Side chain substitutions in a minibinder against HigA

The binder covers a mostly helical patch on HigA, an addiction module antidote protein from Pseudomonadota. Leucine, methionine, valine and phenylalanine side chains make up much of this surface, with a few charged residues among them. The binder is 94 residues long and meets the patch with its first two helices. Every structure and effect on binding described here comes from computational prediction, not from measurement.

Target sequence: MKNLEALHPGMVLKTMFLEPLKLSVYRVAKDIHVPQTRLSQIIAGERAITPDTALRLSKYFGLEEIFWLELQAVYDLAKQKALMKEELDAIQPFQPKNL

Starting binder: MSDRNKARLARVERRIIRFLARKFGLSSVDALEVMFRLADLLIAVIEGGDRSGLRDSLRRILKEVLREIGADVGNEELIEEFVDNVVEALEEEE

Co-folded model of the target and the binder:
Amino acid sequence: MKNLEALHPGMVLKTMFLEPLKLSVYRVAKDIHVPQTRLSQIIAGERAITPDTALRLSKYFGLEEIFWLELQAVYDLAKQKALMKEELDAIQPFQPKNL
Amino acid sequence: MSDRNKARLARVERRIIRFLARKFGLSSVDALEVMFRLADLLIAVIEGGDRSGLRDSLRRILKEVLREIGADVGNEELIEEFVDNVVEALEEEE
Repeated sequence: MKNLEALHPGMVLKTMFLEPLKLSVYRVAKDIHVPQTRLSQIIAGERAITPDTALRLSKYFGLEEIFWLELQAVYDLAKQKALMKEELDAIQPFQPKNL
Repeated sequence: MSDRNKARLARVERRIIRFLARKFGLSSVDALEVMFRLADLLIAVIEGGDRSGLRDSLRRILKEVLREIGADVGNEELIEEFVDNVVEALEEEE
């Protein structure tokens, strides 16, 4: 099974909300007052969900305000950690007793 | 699955995700993990109507995920509230 932390939030929007509810991208974009292309790119995995869009989607679907933004943050962190593992490993945690 | 049953499933799933976030404080990823584990059970109930063992299955699956993510599995009252919430969501449909 794929790691849910690596799943782009746009796939969650598409497969768990739009498809089962028979909602077109056009209809959702119109209802939440965003450009259709923004939502199309999010669903295609090509665009991140910004805080503005996240709040609109959470309100629209009756979810907690943090829902979409948290999914996006987890995805972004998982992706970034894979890109910079060696750099992160080289950083020493702050040691309060160091001079 | 019929369009009506798909819409019913989606509504139940949204309600479950919201409950897990609000009451258990689960992250969005963890709430989705619970939903993923419940999907086959929910589909079977919605399509077939057989609710035998439903409450026990819901408890078992939720506790399994809570253990896997390191969350507290000892709050039996909250677990029963979750089970009640899912059963109520399934009963509300047309």

All substitutions are in the binder. Each mutant is built on and compared with the reference, meaning the best design up to that point.

1. The first mutant is p.Glu13Ala, in helix 1, where the glutamate only grazes the target's Met16. It is predicted to bind more tightly and becomes the reference. The alanine has no lasting contact with HigA, so new packing does not explain the gain. Possibly it helps to remove a carboxylate from beside a nonpolar side chain, and alanine also favors a helix.

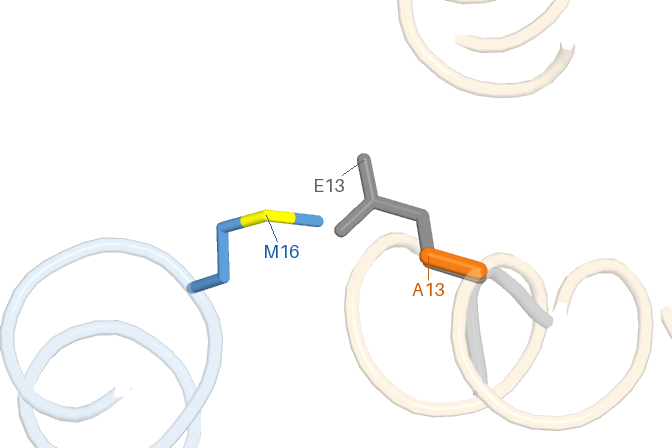
The p.Glu13Ala substitution near the target's Met16, with the old side chain gray, the new one orange and target residues blue. These views use one predicted model apiece and draw its polar contacts as dashes; some don't hold up in repeat predictions, and the text doesn't count them.

2. Near the start of helix 1, p.Asp3Ser replaces an aspartate that lies against the target's Lys22 and forms a salt bridge with it. Predicted affinity is lower, so Asp3 stays. Serine hardly reaches the lysine, and the binder's Lys6 and Ala7 lose their contacts with the target's Pro20. The charge pair probably holds this end of the helix down, which a short neutral side chain cannot do.

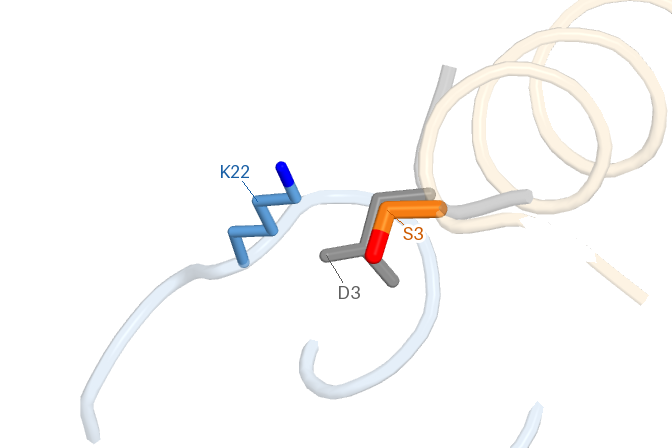
Binder position 3 in p.Asp3Ser, shown with the target's Lys22.

3. In helix 2, p.Ser28Ala removes a hydroxyl. The serine sits against the target's Phe67, Glu70 and Leu71, hydrogen bonds to Glu70 and to the backbone of Phe67, and also bonds to Glu70 through its own backbone. Predicted binding is essentially unchanged, and the reference keeps serine. Alanine retains the packing and the bond made by the binder's backbone. The hydroxyl's bonds seem to add little overall, perhaps because they only repay the cost of taking it out of water.

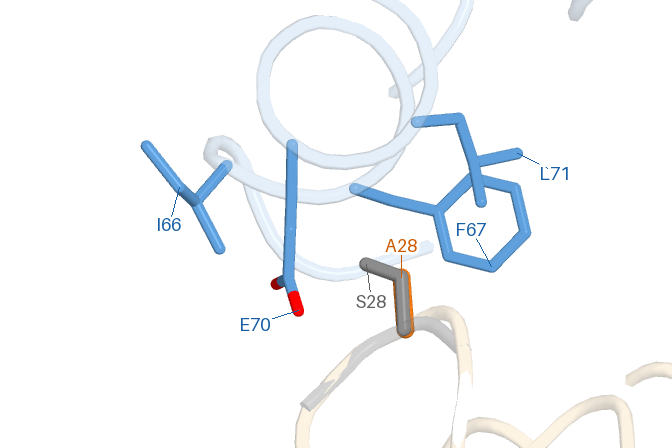
The p.Ser28Ala substitution among the target's Ile66, Phe67, Glu70 and Leu71.

4. This mutant combines p.Arg18Lys and p.Arg22Ala in helix 1 with p.Leu32Tyr and p.Glu33Ile in helix 2. Arg18 is in light contact with the target's Gly62 and Glu64, and Arg22 forms a salt bridge with Glu64. Leu32 nestles among the target's Val12, Met16, Phe67 and Leu71, while Glu33 skims Met1 and Leu4. The result is a large predicted loss, and the set is dropped. The binder can no longer be placed reliably, so there are no new contacts to interpret. A larger, more polar tyrosine in the leucine's site and the missing salt bridge are both plausible causes, but neither is tested alone here.

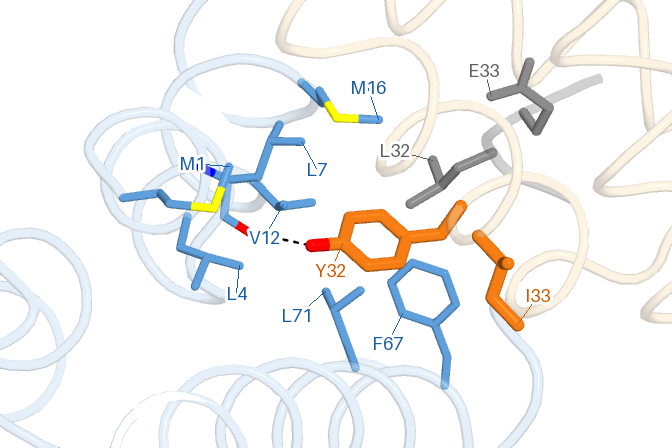
The p.Leu32Tyr and p.Glu33Ile substitutions, with target residues including Met1, Leu4, Val12, Met16, Phe67 and Leu71.

5. Further along helix 2, p.Phe36Gly takes away a ring that rests on the target's Leu4 and Met16. This is predicted to diminish binding, and the reference stands. Glycine makes no persistent contact with the target. It presumably leaves that nonpolar surface uncovered, and it may loosen the helix too.

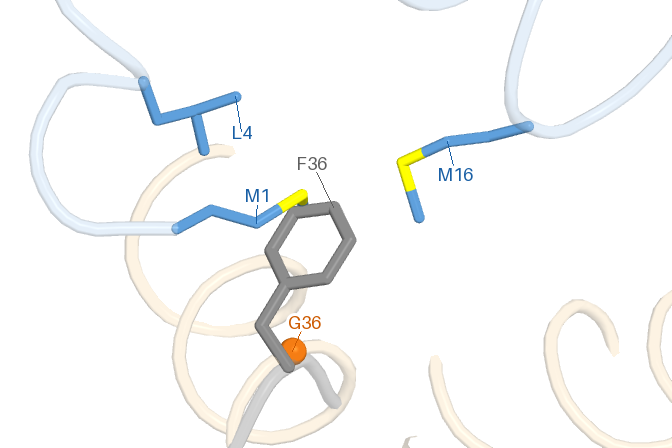
Binder position 36 in p.Phe36Gly, beside the target's Met1, Leu4 and Met16.

6. At the same position, p.Phe36Leu puts an aliphatic side chain in place of the ring that covers the target's Leu4 and Met16. The predicted effect is negative, so Phe36 is retained. The modelled complex is too uncertain to say what leucine touches. Taken with the glycine result, this suggests that nonpolar character alone is not enough and that the ring's size or flat shape matters.

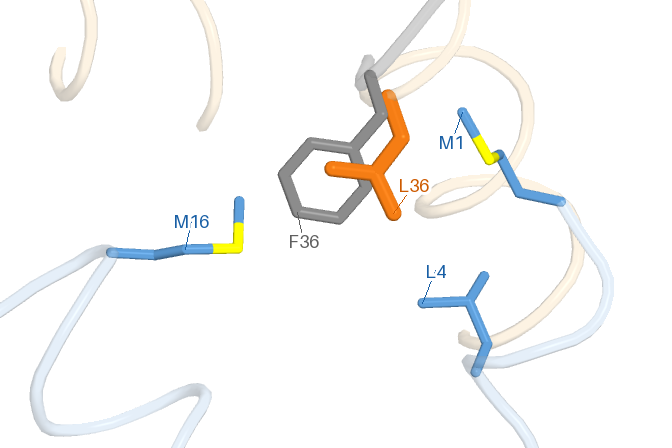
The p.Phe36Leu substitution, drawn with the target's Met1, Leu4 and Met16.

7. Back in helix 1, p.Ala21Met lengthens a side chain that only just reaches the target's Glu64. It is predicted to boost binding and is carried forward. Methionine lies against both Glu64 and Phe67 of the target. The binder's Ile17 also gains contact with the target's Leu63, although Ala7 gives up a backbone hydrogen bond to the target's Pro20. The flexible chain likely fills space beside Phe67 that alanine leaves empty.

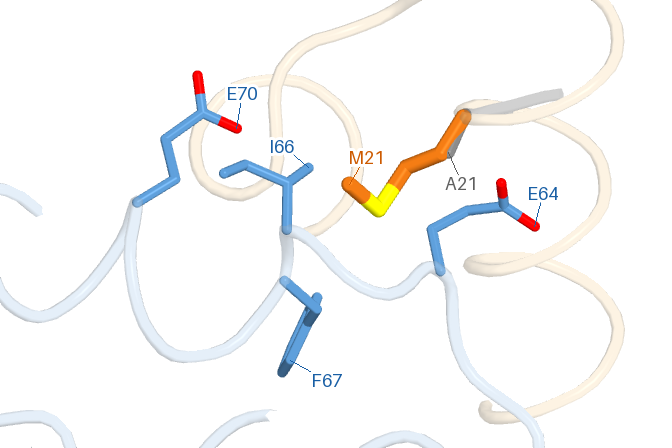
The p.Ala21Met substitution with the target's Glu64, Ile66, Phe67 and Glu70.

8. The next mutant, p.Glu33Met, changes a helix 2 glutamate that now leans on the target's Met1 and Leu4. It is predicted to bind more weakly and is set aside. Methionine keeps only the Leu4 contact, and the binder's Ile17 parts from the target's Leu63. A more hydrophobic side chain thus buys no extra packing here, and the binder may shift a little in accommodating it.

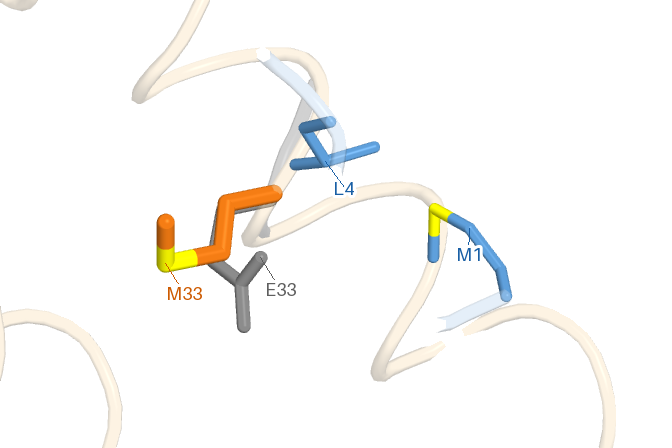
Binder position 33 in p.Glu33Met, next to the target's Met1 and Leu4.

9. With p.Met21Tyr, an aromatic ring replaces the methionine lying against the target's Glu64 and Phe67. Predicted affinity is much lower, and Met21 remains. No dependable arrangement of the complex emerges. Since methionine outperforms both alanine and tyrosine, the space probably suits a slim chain that can bend, but not a broad, rigid ring.

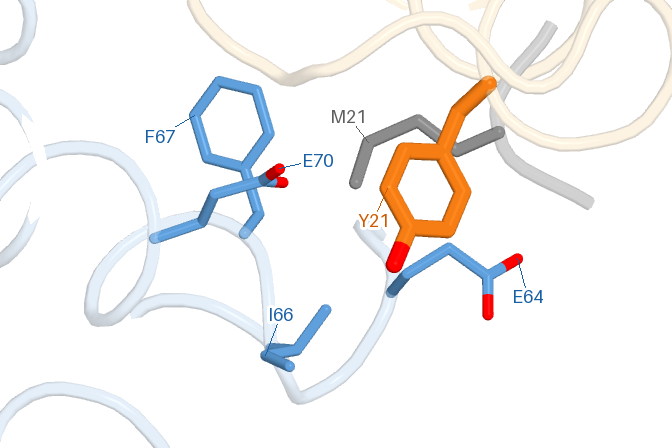
The p.Met21Tyr substitution near the target's Glu64, Ile66, Phe67 and Glu70.

10. Here p.Met21Tyr comes with p.Ala7Met, p.Ser27Lys and p.Leu32Ile. In the reference, Ala7 brushes the target's Pro20 and Leu21, and Ser27, in the loop before helix 2, brushes Glu70. Met21 contacts the target's Glu64 and Phe67, and Leu32 contacts Val12, Met16, Phe67 and Leu71. The predicted effect is strongly negative, and none of the four is kept. The binder's position is again uncertain. Tyr21 produces a large predicted loss by itself, so this mutant says little about the other three substitutions.

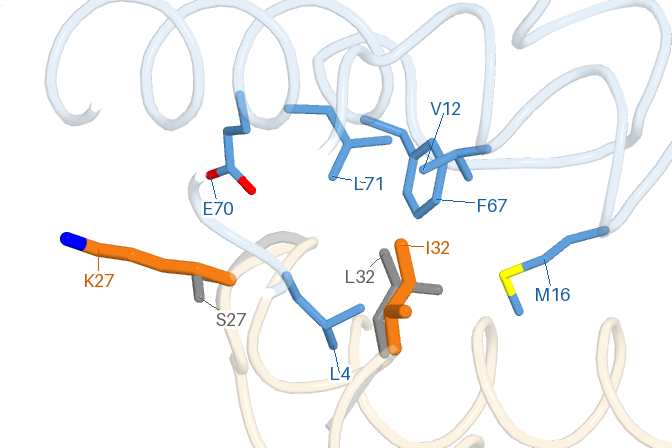
The p.Leu32Ile and p.Ser27Lys substitutions with the target's Leu4, Val12, Met16, Phe67, Glu70 and Leu71.

11. In the middle of helix 1, p.Ile17Val trims one carbon from a side chain that meets the target's Leu63 and Phe67. A large predicted loss follows, and isoleucine stays. Valine touches Phe67 but no longer Leu63. The binder's Arg14, Arg18 and Arg22 pick up contacts with the target's Phe17, the Gly62 backbone and Glu64 respectively, without making up the difference. Valine is probably too short to fill the site.

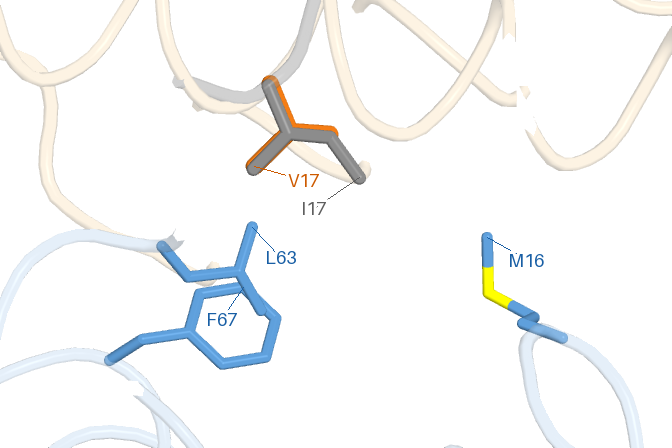
Binder position 17 in p.Ile17Val, with the target's Met16, Leu63 and Phe67.

12. The substitution p.Ile17Phe enlarges that same side chain next to the target's Leu63 and Phe67. This mutant is predicted to bind far more weakly and is discarded. The ring keeps both contacts and adds the target's Phe17, while the binder's Arg22 settles against the target's Glu64. These contacts do not explain the loss. The ring may be too bulky to sit comfortably, even though it touches more of the target.

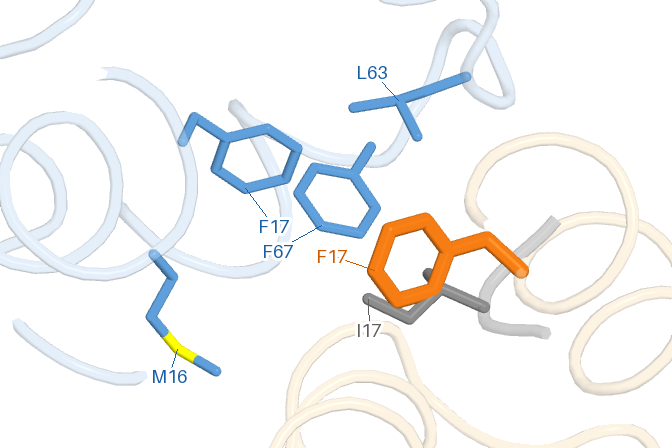
The p.Ile17Phe substitution among the target's Met16, Phe17, Leu63 and Phe67.

13. Near the end of helix 1, p.Arg22Glu reverses the charge of a residue that forms a salt bridge with the target's Glu64. It is predicted to diminish binding sharply, leaving the reference as it is. The new glutamate lies against Glu64, where the like charges should repel. The binder's Arg14 gains contact with the target's Phe17, but Ile17 loses the target's Leu63, which suggests the helix sits differently.

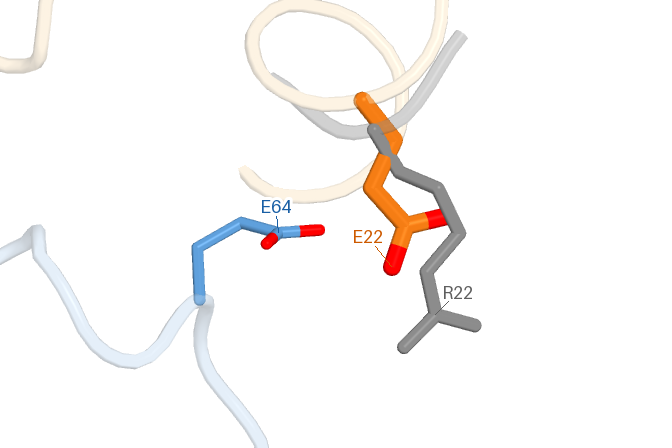
The p.Arg22Glu substitution beside the target's Glu64.

14. With p.Arg22Met, the arginine paired with the target's Glu64 gives way to a long neutral side chain. Predicted affinity is again much lower, so Arg22 is kept. Methionine rests on Glu64 without a salt bridge, and the binder's Arg14 and Ile17 change contacts just as in the previous mutant. Repulsion therefore cannot be the whole explanation at this position, and the positive charge itself appears to matter.

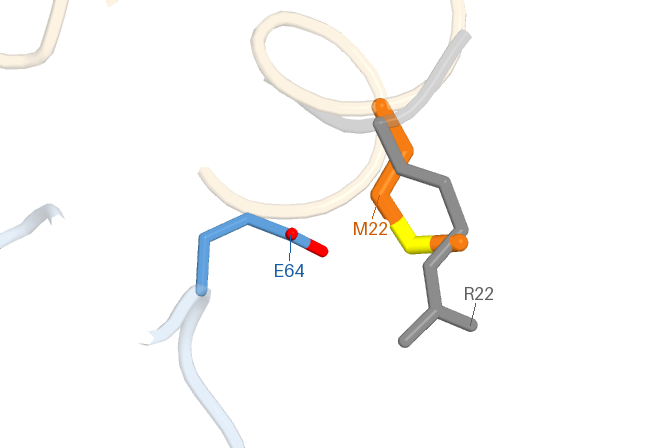
Binder position 22 in p.Arg22Met, with the target's Glu64.

15. One helical turn earlier, p.Arg18Glu changes an arginine that has only glancing contact with the target's Gly62 and Glu64. The predicted effect is strongly negative, and the substitution is not adopted. The glutamate ends up close to Glu64, so repulsion probably replaces attraction. Charges act over a distance, which lets a residue matter even when it touches little.

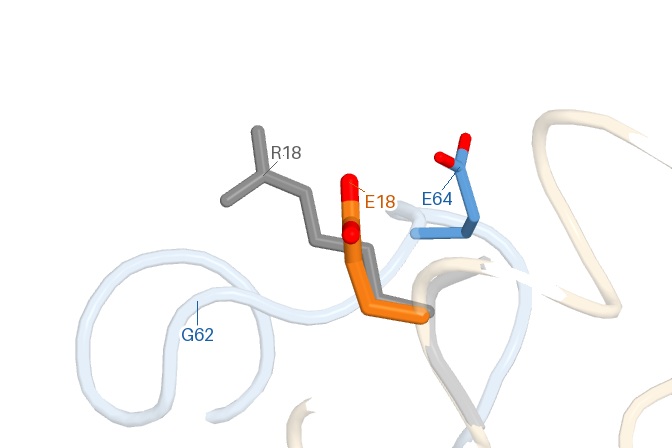
The p.Arg18Glu substitution near the target's Gly62 and Glu64.

16. The substitution p.Ser28Ala returns, now in a reference that carries Met21. As before, the serine fits against the target's Phe67, Glu70 and Leu71 and hydrogen bonds to the first two. This time there is a predicted gain, and the mutant becomes the reference. Alanine again keeps the packing and its backbone bond to Glu70. In helix 1, Arg14 gains contact with the target's Leu63 and Arg22 with Glu64. Met21 is the only sequence difference from mutant 3 and also touches the target's Phe67, so the two positions may act together.

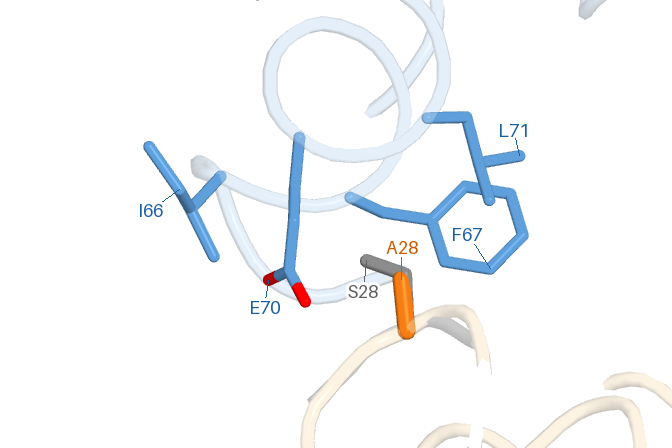
Binder position 28 in p.Ser28Ala, with the target's Ile66, Phe67, Glu70 and Leu71.

17. In p.Ile17Met, an unbranched chain replaces the isoleucine that contacts the target's Leu63 and Phe67. The mutant is predicted to bind much more weakly, and Ile17 is retained. Methionine keeps only Phe67, and the binder's Arg14 loses both its contact with the target's Leu63 and its hydrogen bond to the Gly62 backbone. Smaller, larger and more flexible replacements all fare badly, so the site seems to need isoleucine's particular shape.

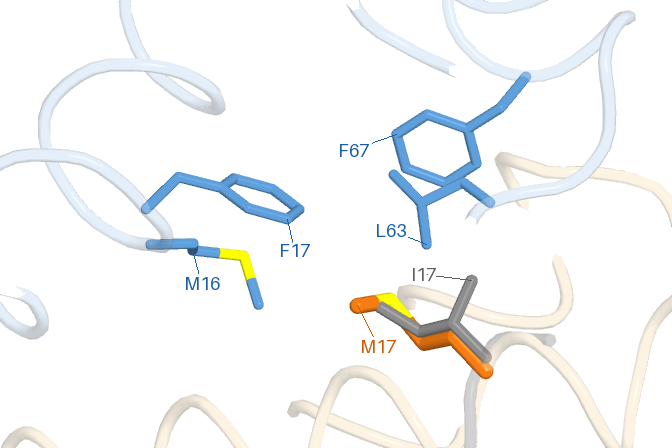
The p.Ile17Met substitution among the target's Met16, Phe17, Leu63 and Phe67.

18. This mutant joins p.Arg11Leu and p.Arg14Lys in helix 1 with p.Ala39Glu in helix 2 and p.Lys63Arg in helix 3. Arg11 grazes the target's Leu21, while Arg14 lies on the target's Phe61 and Leu63 and hydrogen bonds to the Gly62 backbone. The binder's Ala39 and Lys63 have no regular contact with HigA. Together the four are predicted to boost binding, and all are kept. Leu11 now sits against the target's Leu21, and Lys14 spans the target's Phe17, Phe61 and Leu63 without the hydrogen bond. Glu39 and Arg63 stay clear of the interface, and the binder's Glu33 loses contact with the target's Leu4. Better nonpolar packing along helix 1 is a reasonable explanation, but no single substitution can be credited.

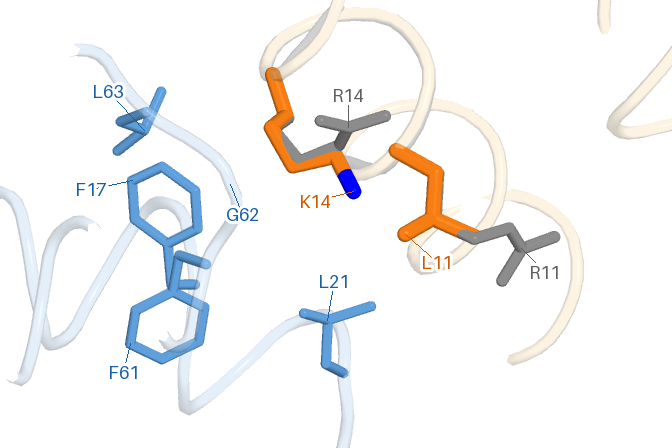
The p.Arg14Lys and p.Arg11Leu substitutions with the target's Phe17, Leu21, Phe61, Gly62 and Leu63.

Mutant 18 is the best design overall. It is predicted to bind far more tightly than the starting binder, and its interface is modelled with confidence. It carries p.Arg11Leu, p.Glu13Ala, p.Arg14Lys, p.Ala21Met, p.Ser28Ala, p.Ala39Glu and p.Lys63Arg.

Final binder: MSDRNKARLALVAKRIIRFLMRKFGLSAVDALEVMFRLEDLLIAVIEGGDRSGLRDSLRRILREVLREIGADVGNEELIEEFVDNVVEALEEEE

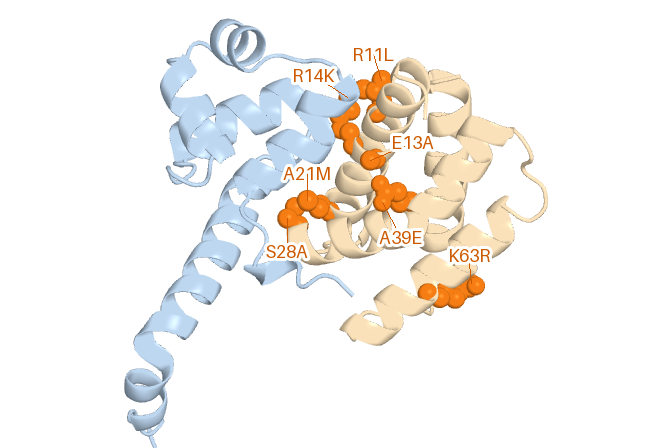
The whole final complex, with the target pale blue, the binder pale orange and side chains that differ from the start as orange spheres.

For this surface of HigA, the predictions favor closely fitted nonpolar side chains around the target's Phe67. In the binder, that means isoleucine at 17, flexible methionine at 21 and a small residue at 28, with alanine preferred once Met21 is present. Phenylalanine is favored at 36, over the target's Leu4 and Met16. The binder's Val29 and Leu32 complete the helix 2 face, and Leu11 and Lys14 extend the packing along helix 1, though none of these four is tested alone.

The predictions also favor complementary charges beside this core: aspartate at binder position 3 for the target's Lys22, and arginines at 18 and 22 near the target's Glu64. In the final model Arg18 makes that salt bridge and Arg22 lies alongside. They argue against acidic residues at binder positions 13, 18 and 22, a neutral methionine at 22 or 33, a shorter side chain at 3 or 36, tyrosine at 21, and valine, phenylalanine or methionine at 17.